# Fitting a nanobody to a PemK/MazF family toxin

The surface covered by this nanobody combined several beta strands, their neighboring loops and a small piece of helix. Histidines and charged side chains lay along the strands, while the loops offered prolines, aromatic rings and polar groups. The surface belonged to a PemK/MazF family toxin from a type II toxin-antitoxin system of Acidobacteriota.

Target sequence: MKSSESPRRGEIWHANTGGKRHSVVIISLDARNTSERVTSVLAVPFGSYGSPGPTSKRMEPGETGLPQASFPKAHFISVIEKKDLVERLPRRLSQSQMRELVAMVNRAIDPDAPYDDK

Starting nanobody: QVQLQESGGGLVQPGGSLRLSCAASGFTSTNIITYWVRQAPEKGLEWVSTISRDGSKIYYADSVKGRFTVSRDNAKNTLYLQMNSLKPEDAAQYYCAKRVPLSDGSFDEYRGQGTQVTVSS

Modelled complex:
Amino acid sequence: MKSSESPRRGEIWHANTGGKRHSVVIISLDARNTSERVTSVLAVPFGSYGSPGPTSKRMEPGETGLPQASFPKAHFISVIEKKDLVERLPRRLSQSQMRELVAMVNRAIDPDAPYDDK
Amino acid sequence: QVQLQESGGGLVQPGGSLRLSCAASGFTSTNIITYWVRQAPEKGLEWVSTISRDGSKIYYADSVKGRFTVSRDNAKNTLYLQMNSLKPEDAAQYYCAKRVPLSDGSFDEYRGQGTQVTVSS
Repeated sequence: MKSSESPRRGEIWHANTGGKRHSVVIISLDARNTSERVTSVLAVPFGSYGSPGPTSKRMEPGETGLPQASFPKAHFISVIEKKDLVERLPRRLSQSQMRELVAMVNRAIDPDAPYDDK
Repeated sequence: QVQLQESGGGLVQPGGSLRLSCAASGFTSTNIITYWVRQAPEKGLEWVSTISRDGSKIYYADSVKGRFTVSRDNAKNTLYLQMNSLKPEDAAQYYCAKRVPLSDGSFDEYRGQGTQVTVSS
């Protein structure tokens, strides 16, 4: 993948994963995203259904450039191979939108959660 | 198989107007989301506007708000995009599309072949 075609943090892509198409937002750092040595990125997929909550937020078409209201699914953060990113959309999340998204990821994995051994 | 056919593109001067049409078959399912997208050369596919099946929910990209109007005629299975106050930045291949969201968060998407809009001084 040419450097100018590399995914960038905050970009929204259509990806083919598991034989199916998803809309995802790239959350990995651009050092990883643009590396020719690293073949994958970290991304959060959008779902078509959901309720707002600690790990999900409704995002409107005007925010994402997706044709419908969409819900980033922070619990489904995943590694996606760069070759499976098939279509870059022109919209990129703002820095503040990315901050909110990363906060949702942190809540999903909660660095301060105690182990519940009962 | 769903077929989508766009028409109404052409050459206009800046400030001019065009009305695009999209004739479709198979738009009858309640879970289908219909919309317009556009693509300029060497650019990504930009979402322009969405209209719900009953017309009650309409969305526009900020770049076209106040200038473009989406509508649909369900008796004719046709989507329309009225484009007013056209700018050179609006020049693109325009596609109508539908998306079928699936229960696992994935989707199927269908687009027509598009119709070209050219805006030149």

All structures and binding outcomes here were computed, and none was checked by experiment. Residues are numbered sequentially along each chain, without an antibody numbering scheme.

## 1. R99I

R99I, in the binder's CDR3 loop, was predicted to be strongly deleterious. Arg99 had donated a hydrogen bond to target His14 and rested against target Pro67. With isoleucine there, the nanobody could not be placed reliably. A short, branched hydrocarbon probably lacked both the reach and the polar tip needed to serve those two partners.

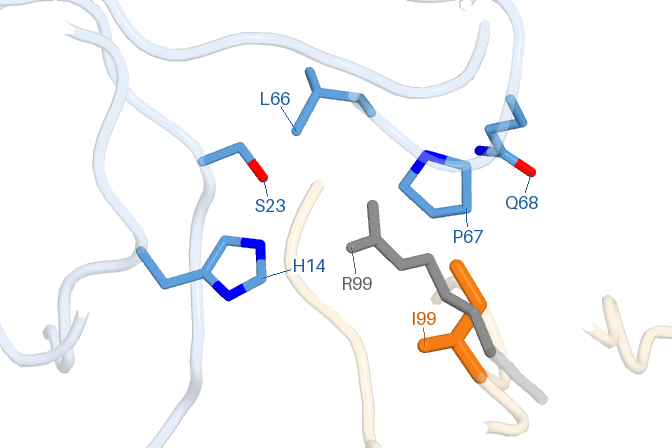
R99I beside target His14, Ser23 and Pro67, with the old side chain in gray, the new one in orange and target residues in blue. In every panel, a dashed line is a polar contact in that particular model; the description keeps to bonds found in a majority of the models.

## 2. Y59R and F107L

Together, Y59R and F107L ranked far below the starting design. Binder Tyr59, in CDR2, had leaned on target Pro61, while Phe107 in CDR3 had lain against target His14, Arg21 and His22. No dependable complex emerged. Flat rings suit proline and histidine surfaces, so the loss of either ring could have been responsible.

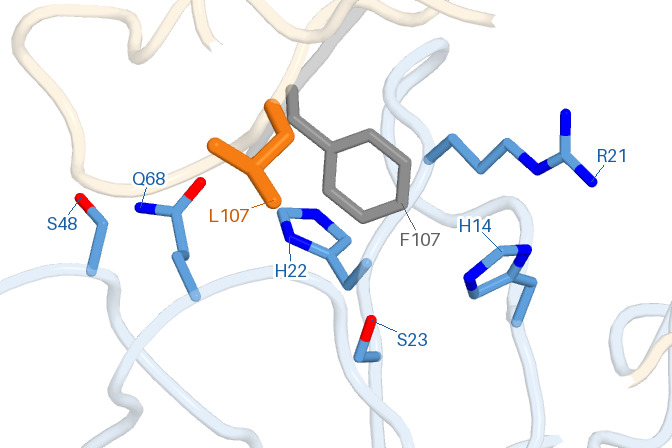
F107L with target His14, Arg21, His22 and Ser23.

## 3. P101H and E109R

The CDR3 pair P101H and E109R brought a large predicted loss. Binder Pro101 had touched target Ser48, and binder Glu109 had sat near the like charge of target Glu87. Reversing that charge might look helpful, yet the binding arrangement became uncertain. Removing proline's restraint on the loop or adding a long, positive side chain may have outweighed any relief.

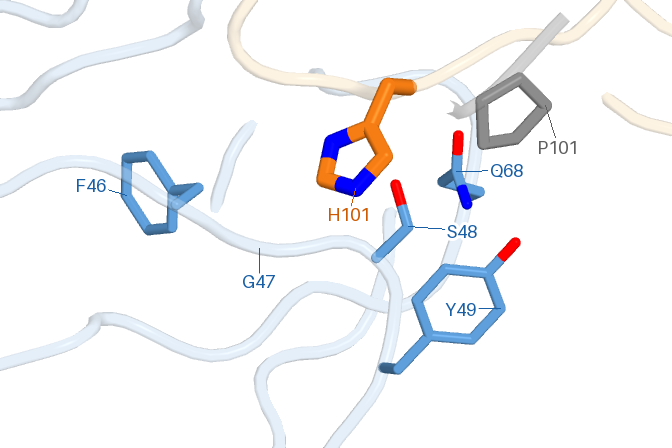
P101H laid onto the earlier design's pose, near target Ser48, Tyr49 and Gln68.

## 4. Y59F and D104S

Combining Y59F with D104S was predicted to be neutral, and neither was carried forward. Binder Phe59 met target Pro61 just as tyrosine had, suggesting that the hydroxyl was dispensable. In CDR3, Asp104 gave up a salt bridge to target Lys20, and the new serine only grazed target Lys73. That bridge seemed to matter little here, unless the substitutions offset each other.

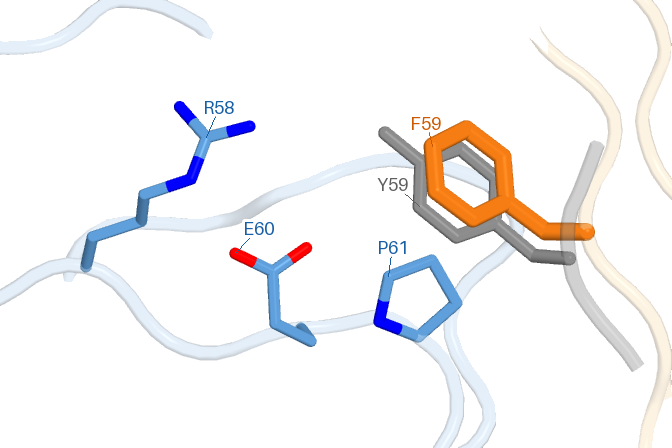
Y59F alongside target Arg58, Glu60 and Pro61.

## 5. R99M

R99M was predicted to impair binding severely. Methionine is long and flexible and might have covered target Pro67, but it could not replace arginine's hydrogen bond to target His14. As with isoleucine, the model found no convincing fit, which pointed to a need for the polar, charged end of binder Arg99.

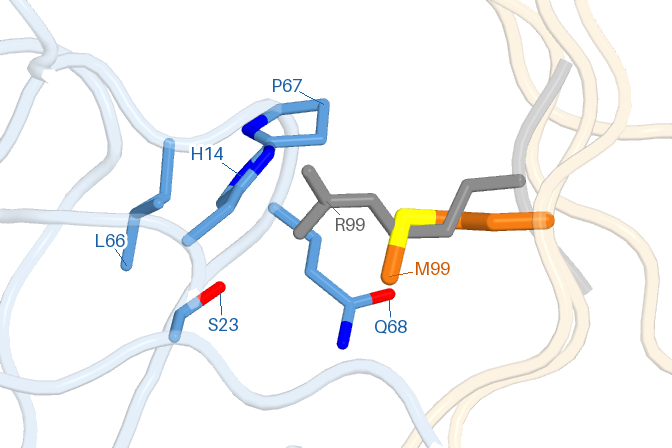
R99M among target His14, Ser23, Pro67 and Gln68.

## 6. I33R and E109N

A design carrying I33R and E109N ranked much lower than the start. Binder Ile33, in CDR1, had nestled against target Gln68, where a long, charged arginine may have been awkward. Asparagine at binder position 109 removed the negative charge near target Glu87. With no trustworthy structure and two changes at once, the loss could not be assigned to either.

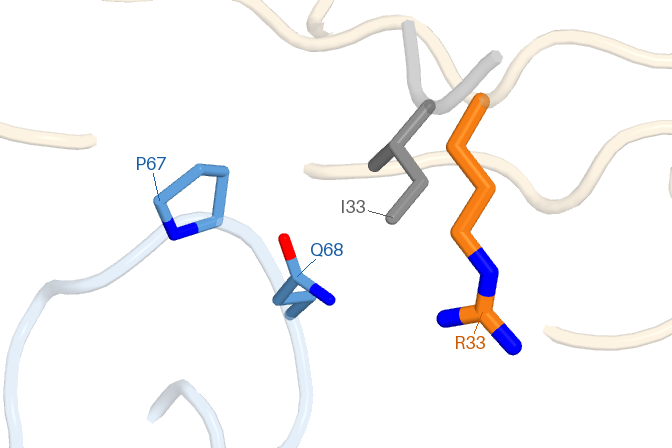
I33R superimposed on the earlier design's pose, with target Pro67 and Gln68.

## 7. S106N

S106N produced a steep predicted loss. Binder Ser106 had fitted against Lys20 and His22 on a target strand, and the asparagine version did not settle into a credible complex. Both side chains are polar and uncharged, so the extra bulk of the amide was a plausible cause.

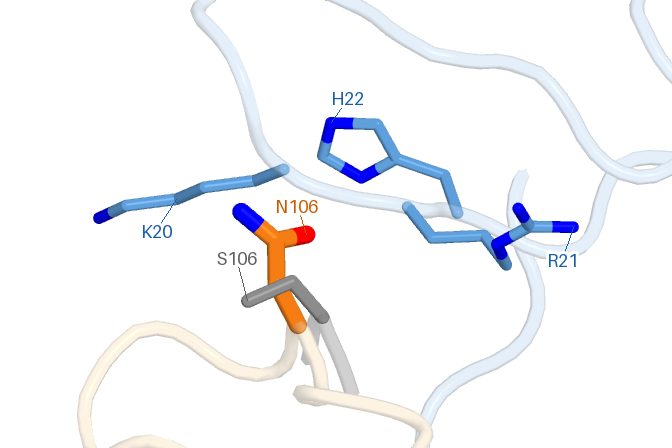
S106N next to target Lys20, Arg21 and His22.

## 8. S106A

S106A was predicted to improve binding, and it became the best design so far. Binder Ala106 kept serine's contacts with target Lys20 and His22. Elsewhere, binder Pro101 lost its contact with target Ser48, and binder Arg111 no longer sat close to the like charge of target Arg21. Read alongside the asparagine result, this suggested a tight spot that suited a small side chain and had little use for a polar group.

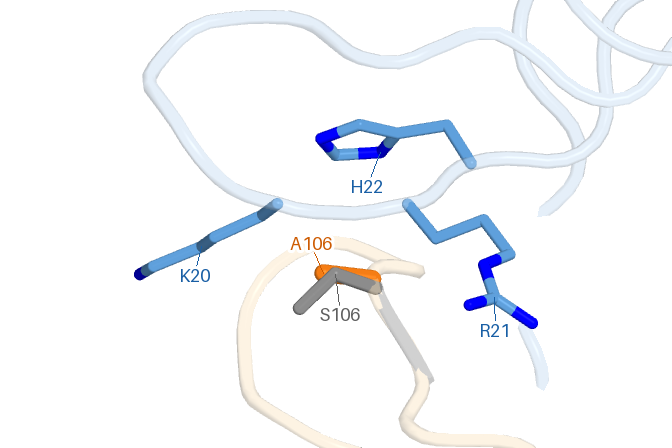
S106A next to target Lys20, Arg21 and His22.

## 9. F107L

Added to the S106A design, F107L was predicted to be highly deleterious. Binder Phe107 had spread across target His14, Arg21, His22 and Ser23 while hydrogen bonding to that arginine, backbone to backbone. Leucine left the nanobody's placement in doubt. It is hydrophobic too, so the broad, flat shape of the ring was probably what counted. This substitution alone could have explained the loss in design 2, leaving the effect of Y59R unknown.

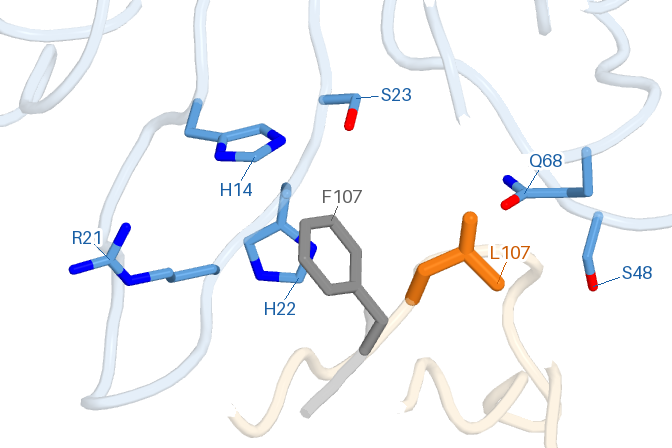
F107L and the target strand residues His14, Arg21, His22 and Ser23.

## 10. G105T

G105T gave a predicted gain and joined S106A in the best design so far. Binder Gly105 had only skimmed target Arg21, His22, Phe46 and Gly47. Threonine settled against target Pro45, Phe46 and Phe76, a nonpolar patch well suited to its methyl group.

The neighboring binder residues changed partners too: Leu102 met target Lys20, and Asp104 gained hydrogen bonds to the backbone of target Ser48. Threonine may have both filled a gap and steadied a loop that glycine had left flexible.

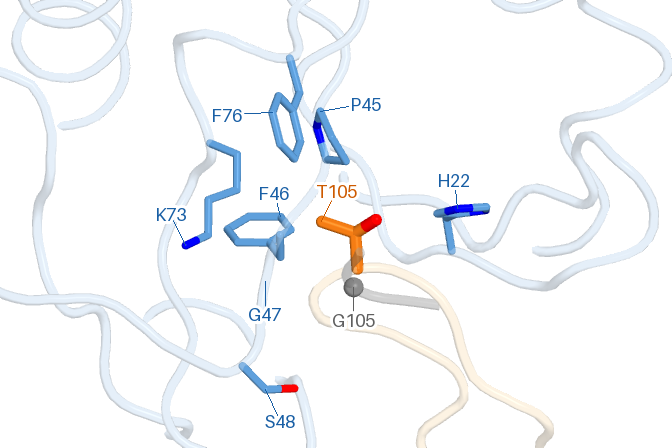
G105T with target residues including Pro45, Phe46, Ser48 and Phe76.

## 11. D104Y

D104Y ranked far below the best design so far. By this stage, binder Asp104 lay against target Gly47 and Tyr49, hydrogen bonded to the backbone of target Ser48 and Tyr49, and formed a salt bridge with target Lys73. Tyrosine yielded no reliable binding geometry, probably because a large, neutral ring could not stand in for a compact carboxylate. Serine had been tolerated in design 4, but that was before the aspartate had taken on these partners.

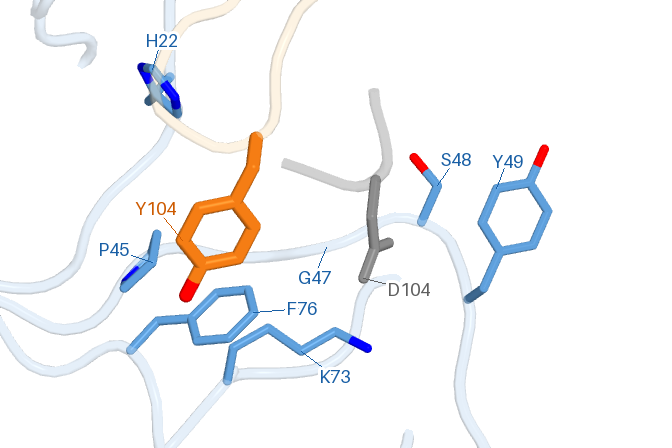
D104Y laid onto the earlier design's pose, among target Gly47, Ser48, Tyr49 and Lys73.

## 12. E109Y

With E109Y came a large predicted loss. Binder Glu109 still sat near target Glu87, but in the best design so far it also formed a salt bridge with target Arg21. Tyrosine could not supply that charge, and the modelled complex became unreliable. The attraction may have been worth more than the repulsion cost, or the ring may simply not have fitted.

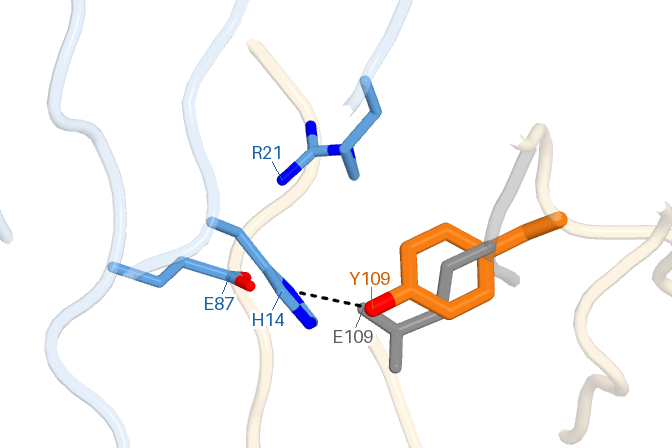
E109Y near target His14, Arg21 and Glu87.

## 13. D104I

D104I was predicted to impair binding. Binder Ile104 kept the main-chain hydrogen bond with target Ser48 and touched target Tyr49 and Lys73, but aspartate's salt bridge and side-chain hydrogen bonds were gone. Binder Thr105 gained a hydrogen bond to target His22, and binder Phe107 gained contact with target Ser23. These apparently did not make up for the missing carboxylate.

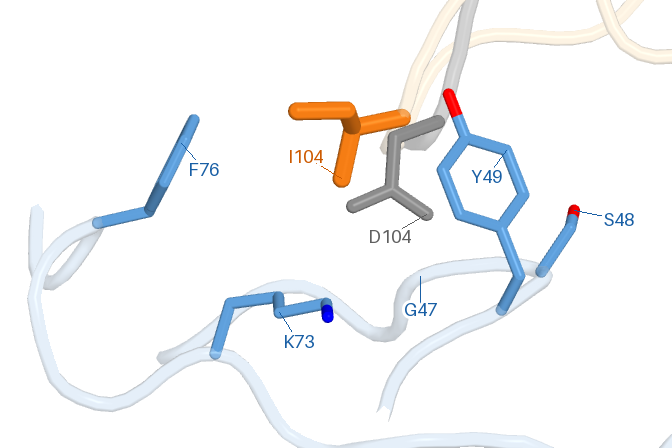
D104I beside target Ser48, Tyr49 and Lys73.

## 14. Y35M

The CDR1 substitution Y35M ranked lower than the best design so far. Methionine still contacted target Pro67, though a flexible chain may have covered the proline less well than an aromatic face. The salt bridge between binder Glu109 and target Arg21 also disappeared, for reasons the contacts did not reveal.

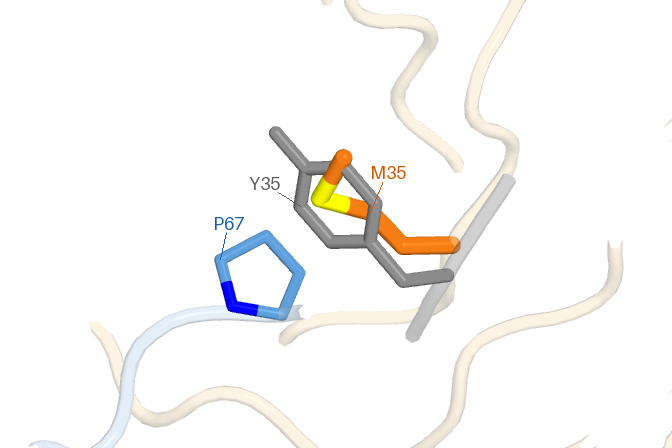
Y35M beside target Pro67.

## 15. T34S and P101L

T34S and P101L together were predicted to be beneficial, and both were carried forward. Binder position 34 had no lasting target contact before or after. Binder Pro101 had none by now either, and its leucine replacement only brushed target Ser48, Tyr49 and Gln68.

The clearer changes lay elsewhere. New hydrogen bonds linked binder Asn31 to target Tyr49 and binder Arg99 to target Gln68, while binder Glu46 parted from target Pro90 and binder Thr105 from target Phe46. The loops may have settled differently, but neither substitution could be credited alone.

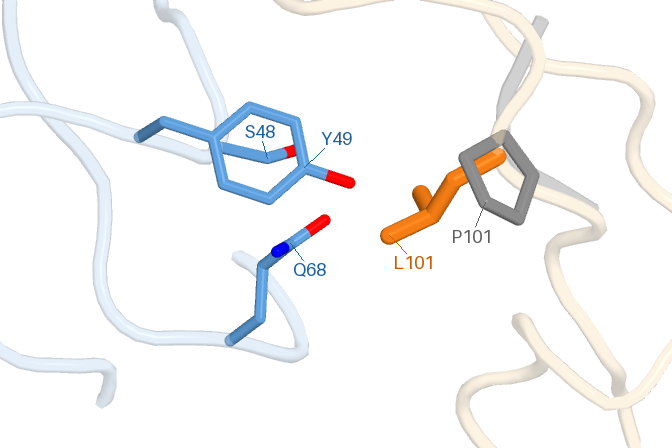
P101L with target Ser48, Tyr49 and Gln68.

## 16. D104L

D104L resulted in a predicted loss. Binder Leu104 preserved the main-chain hydrogen bonds to target Ser48 and lay against target Gly47, Tyr49, Lys73 and Phe76. However, it lacked aspartate's salt bridge and side-chain hydrogen bonds, and the hydrogen bonds gained in design 15 vanished as well. As with isoleucine, nonpolar contact seemed a poor trade for the carboxylate.

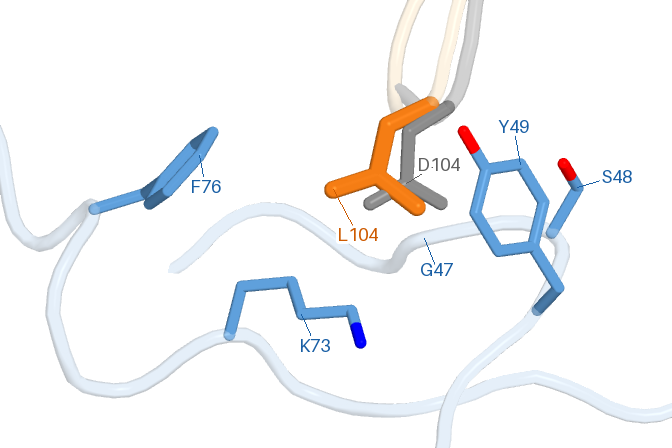
D104L among target Gly47, Ser48, Tyr49, Lys73 and Phe76.

## What this target wants from a binder

The best design overall was design 15, which carried T34S, P101L, G105T and S106A. It ranked far above the start, and its interface was predicted with confidence.

Final nanobody: QVQLQESGGGLVQPGGSLRLSCAASGFTSTNIISYWVRQAPEKGLEWVSTISRDGSKIYYADSVKGRFTVSRDNAKNTLYLQMNSLKPEDAAQYYCAKRVLLSDTAFDEYRGQGTQVTVSS

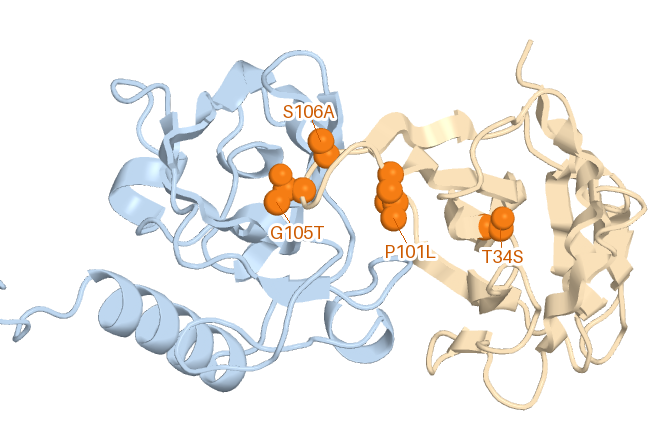
The whole final complex, with the target in pale blue, the binder in pale orange and the side chains that differ from the start as orange spheres.

The predictions favored an interface carried largely by CDR3. On the binder, that meant arginine at 99 to hydrogen bond with target His14, Ser23 and Gln68, and phenylalanine at 107 to lie over target Arg21 and His22. Between them, they favored a small alanine at 106 and a threonine at 105 reaching target Pro45 and Phe76. Once that threonine was present, aspartate was preferred at 104, where it engaged both the target's loop backbone and its Lys73.

Around this core, the binder's aromatic Tyr35, Trp47 and Tyr59 covered target Pro61 and Pro67, and phenylalanine appeared acceptable at 59. Serine at 34 and leucine at 101 were favored as a pair.

The predictions argued against nonpolar replacements for binder Arg99, hydrophobic or bulky residues at 104, a larger side chain at 106, and trading the rings at 35 or 107 for nonaromatic chains. They also favored keeping binder Glu109 despite the like charge nearby. It ended up paired with target Arg21, and every design that replaced it ranked far lower, although only E109Y tested that position alone.